A phenylalanine on one helix marks the site on this target, an ACT domain-containing protein from Bacteroidota, and beside that helix lies the edge of a sheet. The 64-residue minibinder meets the site with a helix and a sheet of its own. All structures and changes in binding here come from computation, not experiment.

Target: MRNDFIIEVLADNNFSVLNRMINVLNRRRVRIKKLVAHENEENFRKGGATMLLHTTPEMIEKVKQQLEKLIEVESANYYKADTVQRDALFSIDTLNDKHLSKSY

Starting binder: HIRVIIIKAKVSSLDDLLRLLKELDKLEKKLIKAGIKYRFRFVVYVDDDGNIDIEIEFEFELEN

Predicted starting complex, target first:
Amino acid sequence: MRNDFIIEVLADNNFSVLNRMINVLNRRRVRIKKLVAHENEENFRKGGATMLLHTTPEMIEKVKQQLEKLIEVESANYYKADTVQRDALFSIDTLNDKHLSKSY
Amino acid sequence: HIRVIIIKAKVSSLDDLLRLLKELDKLEKKLIKAGIKYRFRFVVYVDDDGNIDIEIEFEFELEN
């Protein structure tokens, strides 16, 4: 039986780590509904990723174990998603600045 | 002075997302080598058809 789970990953915040995490999910064919990568609000050297996954309880446990094997991952913890938790968690990373378009 | 850049993209597969992440990893390495301080937020949304919406916010510290 498949459910929505939120998994919160404490890890280095860089694209290499994101790539490895998504590869874990892709190899296990876990459906990603949303992913937000963000900095830890108290420790800017550390970051995190929060993912909404649609999978089984057995598979989410395997995902947790696989993610925690990555050297850059400190911890991964999951729980079943409800509407309030889903909205609250993802809204903290809302990108509201739509004015910018320039870089060097 | 801080500059913020928002990049939005759409891809149709996880393989395309992973290729994008590899290119972003290369960019990140170049920024580190150049001594450019930056932060980012990365948002991915996948719909029921497997279409993937990507939004990346870069925040750069530039002298001004």

Each step edits the incumbent, the best design so far. Edited residues are the binder's, and the partners they touch are the target's.

## Step 1

Problem: Binder Phe42 packs against target Phe15, Leu18 and Leu35, Glu57 against Leu95, and Val4 against nothing. Does V4T/F42M/E57V make the binder less sticky?

Solution: No, it is predicted to be stickier and becomes the incumbent. Met42 keeps the backbone hydrogen bonding to Ala37, and binder Val44 gains Leu35. A flexible methionine may let the strands settle together, though no edit is isolated.

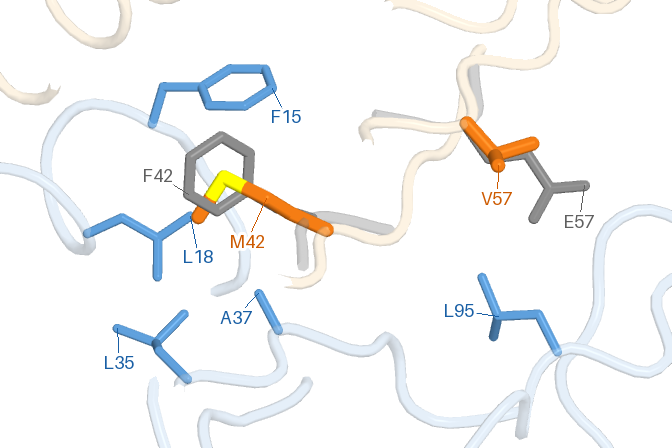
F42M/E57V near Phe15, Leu35 and Leu95, with old side chains gray, new ones orange and target residues blue. The close-ups each come from a single predicted structure, whose polar contacts are dashed; some don't hold up in repeat predictions, and the text doesn't count them.

## Step 2

Problem: Binder Asp25 touches Ser16, Glu28 hydrogen-bonds to Phe15's backbone, Phe40 covers Asn13, Asn14, Phe15 and Leu18, and Tyr45 meets Phe90. Determine whether binding rises after D25K/E28Y/F40I/Y45E.

Solution: No, predicted binding falls. Tyr28 loses the hydrogen bond, and the smaller Ile40 packs only against Phe15. Both changes probably loosen the hold on this helix.

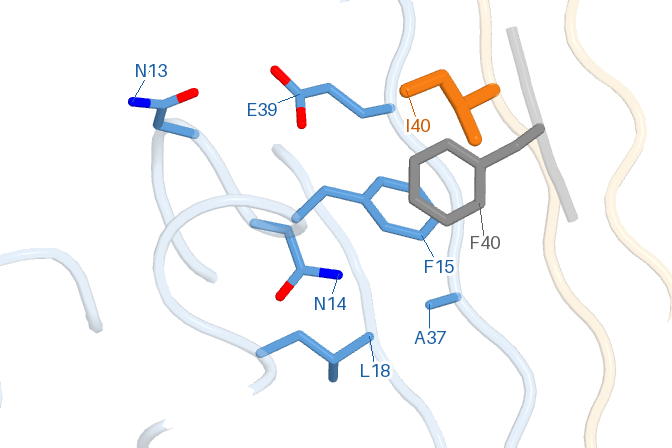
F40I beside target Asn13, Phe15 and Leu18.

## Step 3

Problem: Binder Leu18 lies against Asn19, Ile22 and Asn23, Asp25 against Ser16, and Val44 against Leu35, while Tyr38 grazes Phe44. Could L18Y/D25E/Y38L/V44I weaken the interaction?

Solution: Yes, it is expected to. Glu25 adds hydrogen bonds to Ser16 and Asn19, but Tyr18 touches only Asn19. Its ring may fit poorly between the helices.

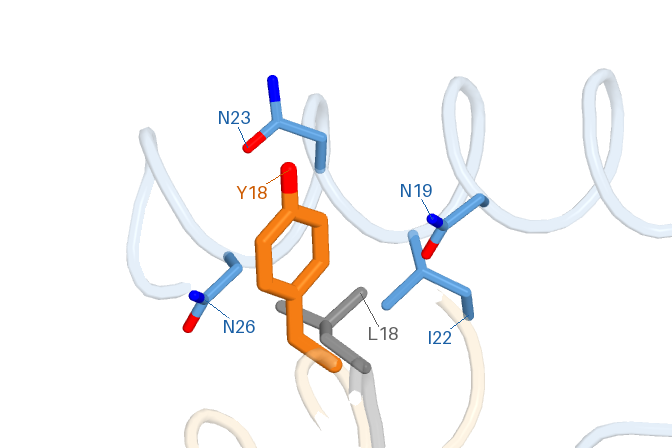
L18Y beside target Asn19, Ile22 and Asn23.

## Step 4

Problem: Binder Leu24 touches Phe15, Arg41 touches Leu95, and Tyr45 touches Phe90. Is binding lost with L24M/R41P/Y45N?

Solution: Yes, modelled binding declines. Met24 and Pro41 keep their partners, while Asn45 only brushes Lys33 and Lys34. Proline lacks a backbone NH and may distort the pairing strand.

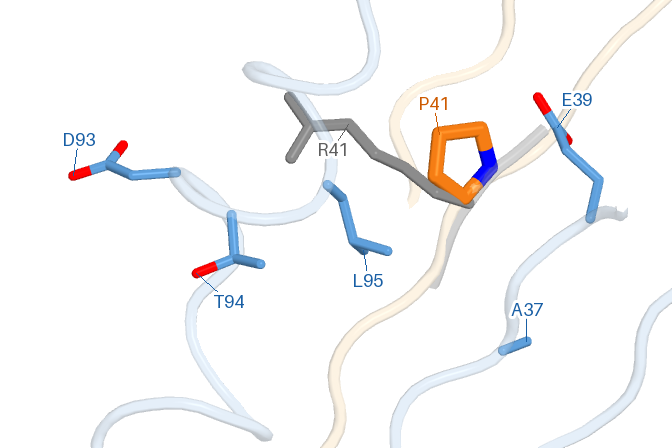
R41P near target Ala37 and Leu95.

## Step 5

Problem: Binder Leu21 and Phe40 both contact target Phe15 and Leu18. The binder's own Leu18 reaches Asn19, Ile22 and Asn23, and Arg41 meets Leu95. Evaluate the effect of L18M/L21A/F40N/R41L on affinity.

Solution: Predicted affinity drops sharply. Leu41 adds His38 and Ile92, but Ala21 retains only Phe15, and Asn40 merely skims the surface. Smaller and more polar side chains probably leave the hydrophobic center underfilled.

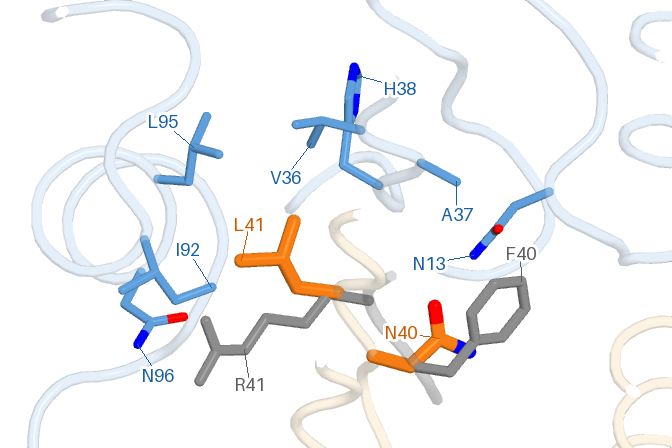
F40N/R41L near target Asn13, His38, Ile92 and Leu95.

## Step 6

Problem: Binder Leu24 rests on Phe15, Arg39 forms a salt bridge with Glu39, and Glu61 has no steady partner. Does L24F/R39F/E61D make the binder less sticky?

Solution: No, it is predicted to be about equally sticky, and the incumbent stays. Phe24 still meets Phe15, and Phe39 lies against Glu39 and Phe44. That packing may offset the missing salt bridge.

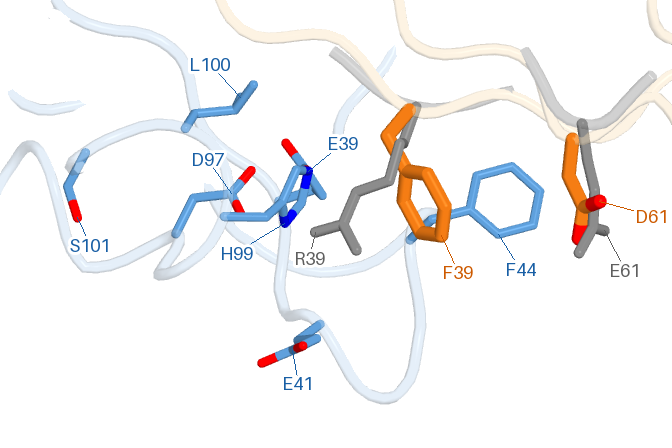
R39F/E61D with target Glu39 and Phe44.

## Step 7

Problem: Binder Leu21 contacts Phe15, Leu18 and Asn19, while Arg39 pairs with Glu39. Determine whether binding rises after L21E/R39N.

Solution: No, computed binding falls. Glu21 keeps only Leu18, and Asn39 loses the salt bridge without adding packing. A carboxylate is probably costly to bury in this oily patch.

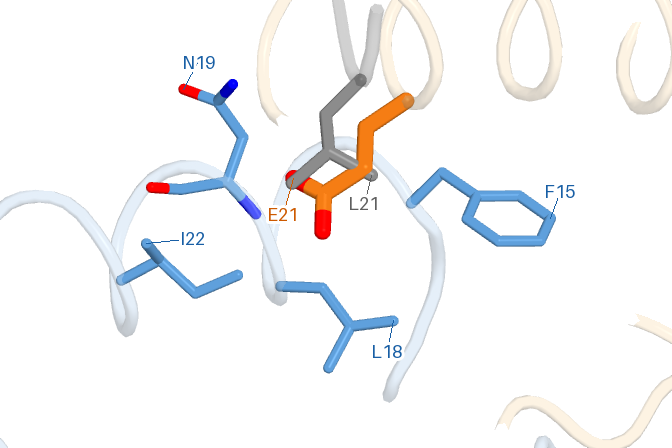
L21E facing target Phe15, Leu18 and Asn19.

## Step 8

Problem: Binder Leu14 touches Ile22 and Asn26, and Arg41 leans on Leu95. Could L14I/R41S weaken the interaction?

Solution: Unlikely; it is predicted to strengthen it, and this design becomes the incumbent. Ile14 keeps only Asn26, and Ser41 just grazes Ala37, so the contacts do not explain the gain.

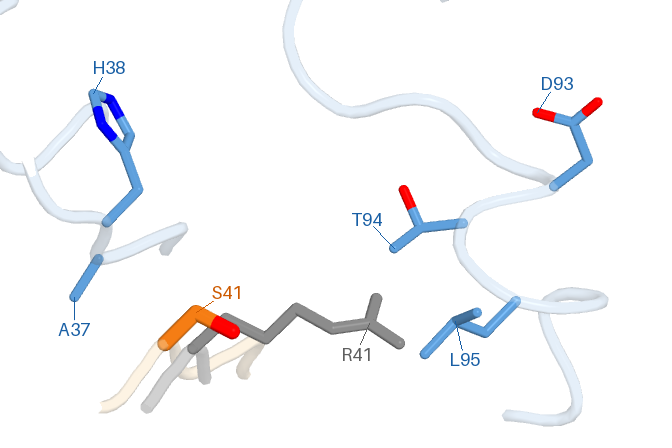
R41S near target Ala37 and Leu95.

## Step 9

Problem: Binder Asp25 meets Ser16, Asp48 forms a salt bridge with Arg31, and Glu55 has no steady partner. Is binding lost with D25K/D48W/E55I?

Solution: Yes, predicted binding declines. Lys25 stays on Ser16 and Ile55 gains Ile92, but Trp48 finds no lasting contact. The broken salt bridge may outweigh the added packing.

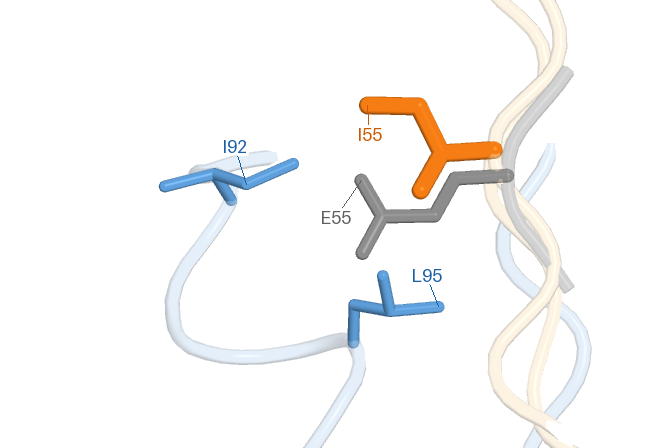
E55I near target Ile92 and Leu95.

## Step 10

Problem: Binder Val46 packs against Ile32 and pairs with Lys33's backbone, Arg39 meets Glu39 and Phe44, and Phe58 touches Phe15. Evaluate the effect of R39M/V46Y/F58L on affinity.

Solution: Modelled affinity decreases greatly. The binder shifts, Tyr46 loses the backbone pairing, Met39 hardly reaches Glu39, and binder Glu28 leaves Phe15. The bulky tyrosine may pry the strands apart.

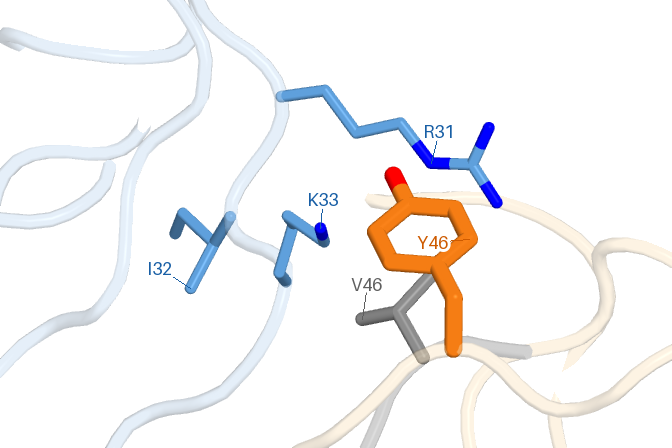
V46Y beside target Arg31, Ile32 and Lys33.

## Step 11

Problem: Binder Met42 pairs with Ala37's backbone, and Tyr45 now rests on Lys34. Does M42H/Y45H make the binder less sticky?

Solution: Yes, it is predicted to be far less sticky. Both histidines keep those contacts, and His42 adds Leu18, but binder Phe40 loses Leu18 and Val46 unpairs from Lys33. A rigid, polar ring at 42 may upset the strand's fit.

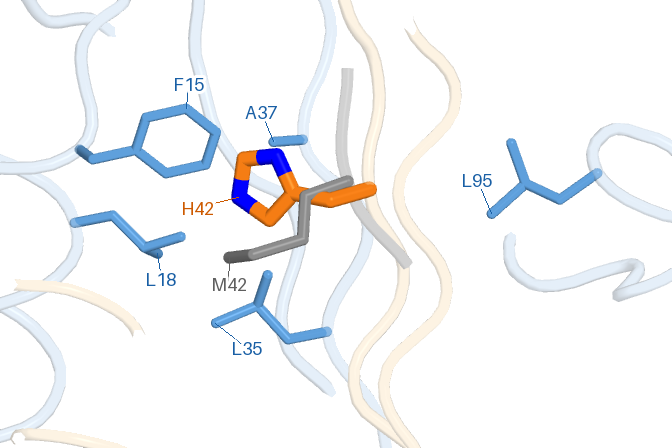
M42H near target Leu18, Leu35 and Ala37.

## Step 12

Problem: Binder Val43 packs against Val36, and Val44 both packs and pairs with Leu35. Determine whether binding rises after V43D/V44W.

Solution: No, computed binding falls steeply. Asp43 forms a salt bridge with Lys34 and Trp44 reaches Ile22 and Ile32, yet the binder moves and its Leu21 loses Leu18 and Asn19. Tryptophan may act as a wedge, and aspartate suits strands poorly.

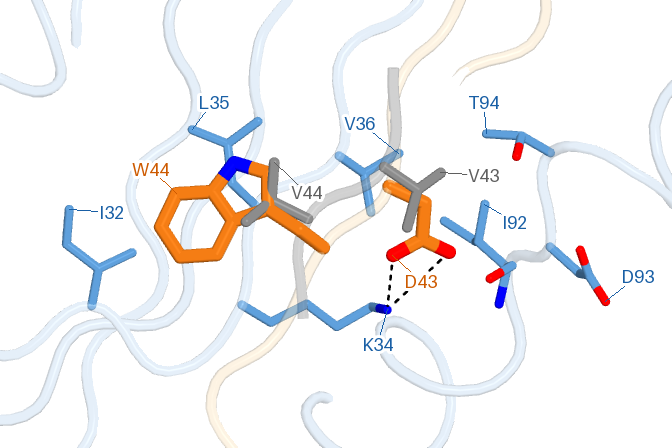
V43D/V44W along target Ile32, Lys34, Leu35 and Val36.

## Step 13

Problem: Binder Phe40 spans Asn13, Asn14, Phe15 and Leu18, and Val46 packs against Ile32 and Lys33. Asp53 and Glu55 lack steady partners. Could F40L/V46D/D53T/E55M weaken the interaction?

Solution: Yes, weakening is predicted. Asp46 gains a salt bridge with Arg31 but gives up its packing, and Leu40 misses Leu18. The charge pair seems not to repay the lost hydrophobic contact.

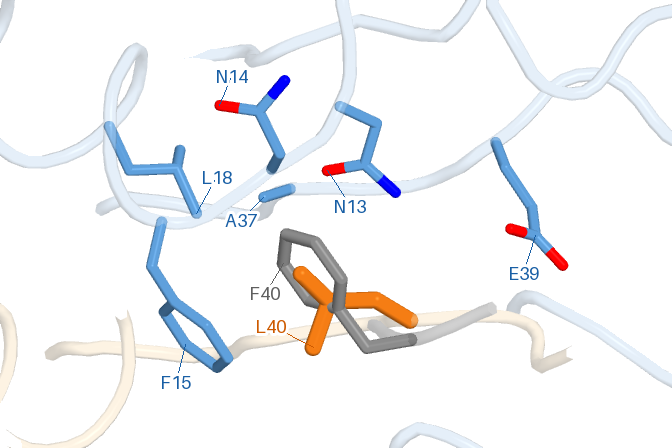
F40L near target Asn13, Phe15 and Leu18.

## Step 14

Problem: Binder Leu18 sits against Asn19, Ile22 and Asn23, and Leu24 against Phe15. Is binding lost with L18E/L24R?

Solution: Yes, predicted binding declines severely. No reliable placement of the binder emerges, so its contacts are unknown. Charges facing Ile22 and Phe15 probably spoil the helix's hydrophobic face.

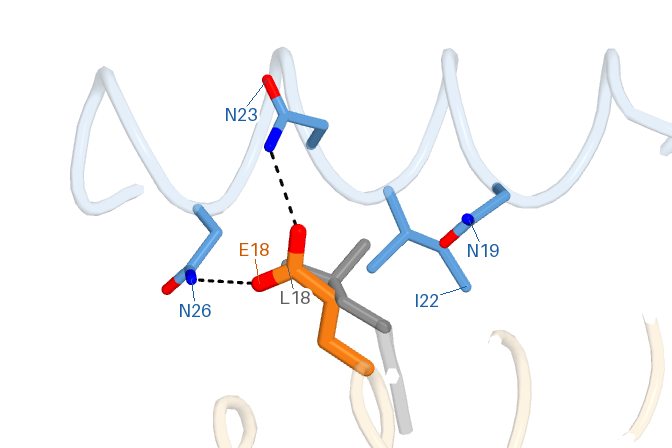
L18E with target Asn19, Ile22 and Asn23.

## Step 15

Problem: Binder Lys29 grazes Ser16, Phe40 spans Asn13, Asn14, Phe15 and Leu18, Met42 pairs with Ala37, and Tyr45 touches Lys34. Evaluate the effect of K29E/F40M/M42F/Y45F on affinity.

Solution: Predicted affinity decreases markedly. Phe42 regains Phe15, Leu18 and Leu35, but Met40 misses Leu18 and Phe45 leaves Lys34. The aromatic ring may serve better at 40 than at 42, though the other edits cloud that comparison.

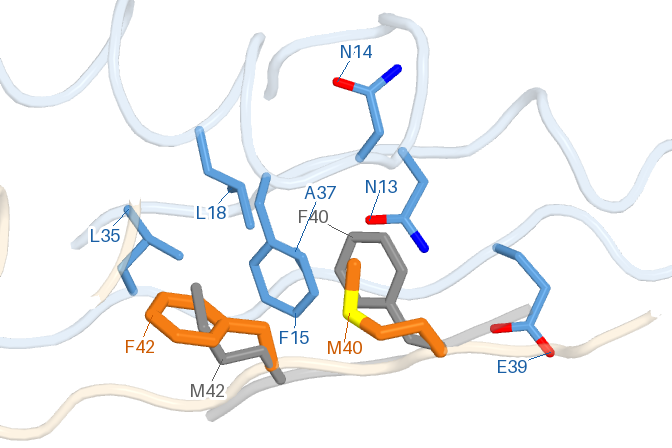
F40M/M42F around target Phe15, Leu18 and Leu35.

## Step 16

Problem: Binder Arg3 has no steady partner, Lys22 brushes Asn19, Tyr38 brushes Phe44, and Tyr45 touches Lys34. Does R3K/K22G/Y38H/Y45N make the binder less sticky?

Solution: No, it is predicted to be stickier and becomes the incumbent. Asn45 keeps Lys34, while binder Asp25 gains Phe15 and Met42 gains Leu18. Trimming peripheral side chains may let the center settle. Y45N also appears in the weaker design of step 4, so it cannot simply take the credit.

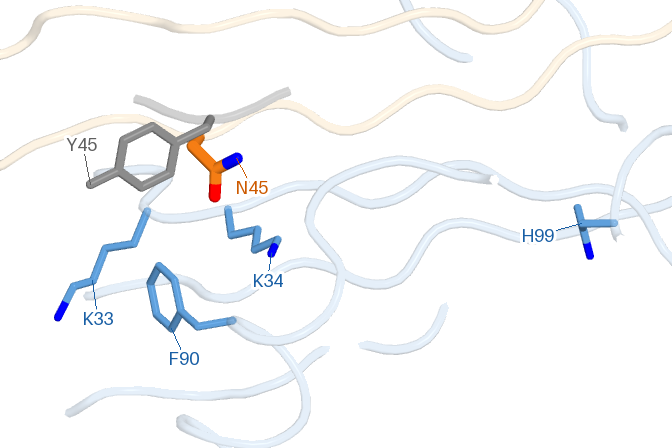
Y45N near target Lys33, Lys34 and Phe90.

## What the target wants

The best design carries the edits of steps 1, 8 and 16. It is predicted to bind far better than the start, with a confidently modelled interface.

Final binder: HIKTIIIKAKVSSIDDLLRLLGELDKLEKKLIKAGIKHRFSMVVNVDDDGNIDIEIVFEFELEN

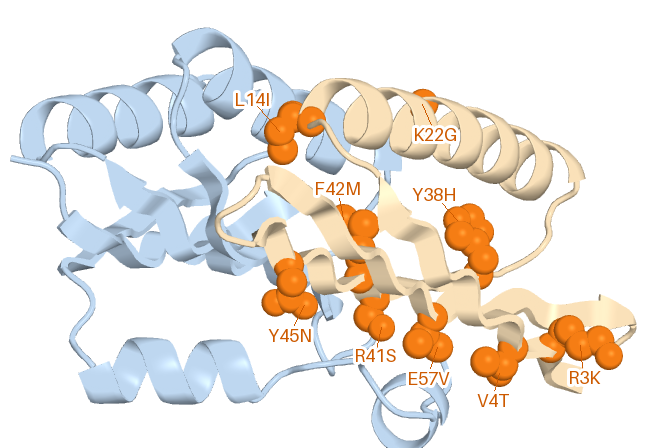
The whole final complex, with the target pale blue, the binder pale orange and side chains that differ from the start as orange spheres.

The predictions favor hydrophobic cover over target Phe15, Leu18 and Ile22, supplied by binder Leu18, Leu21, Leu24, Phe40 and Phe58. Every design that replaces Phe40 loses that position's packing on target Leu18 and fares worse, although always alongside other edits.

They also favor an unbroken strand pairing, with binder Met42, Val44 and Val46 hydrogen-bonded to the backbones of target Ala37, Leu35 and Lys33. Flexible methionine appears to suit 42, and compact valines suit 43, 44 and 46. At the rim, binder Glu28 bonds to Phe15's backbone, Asp48 pairs with target Arg31, and Arg39 pairs with target Glu39, though an aromatic at 39 seems tolerated. Small polar residues are acceptable at 41 and 45.

The predictions argue against charges at binder 18, 21 or 24, proline in the pairing strand, large rings at 44 or 46, and trading central packing for a new salt bridge.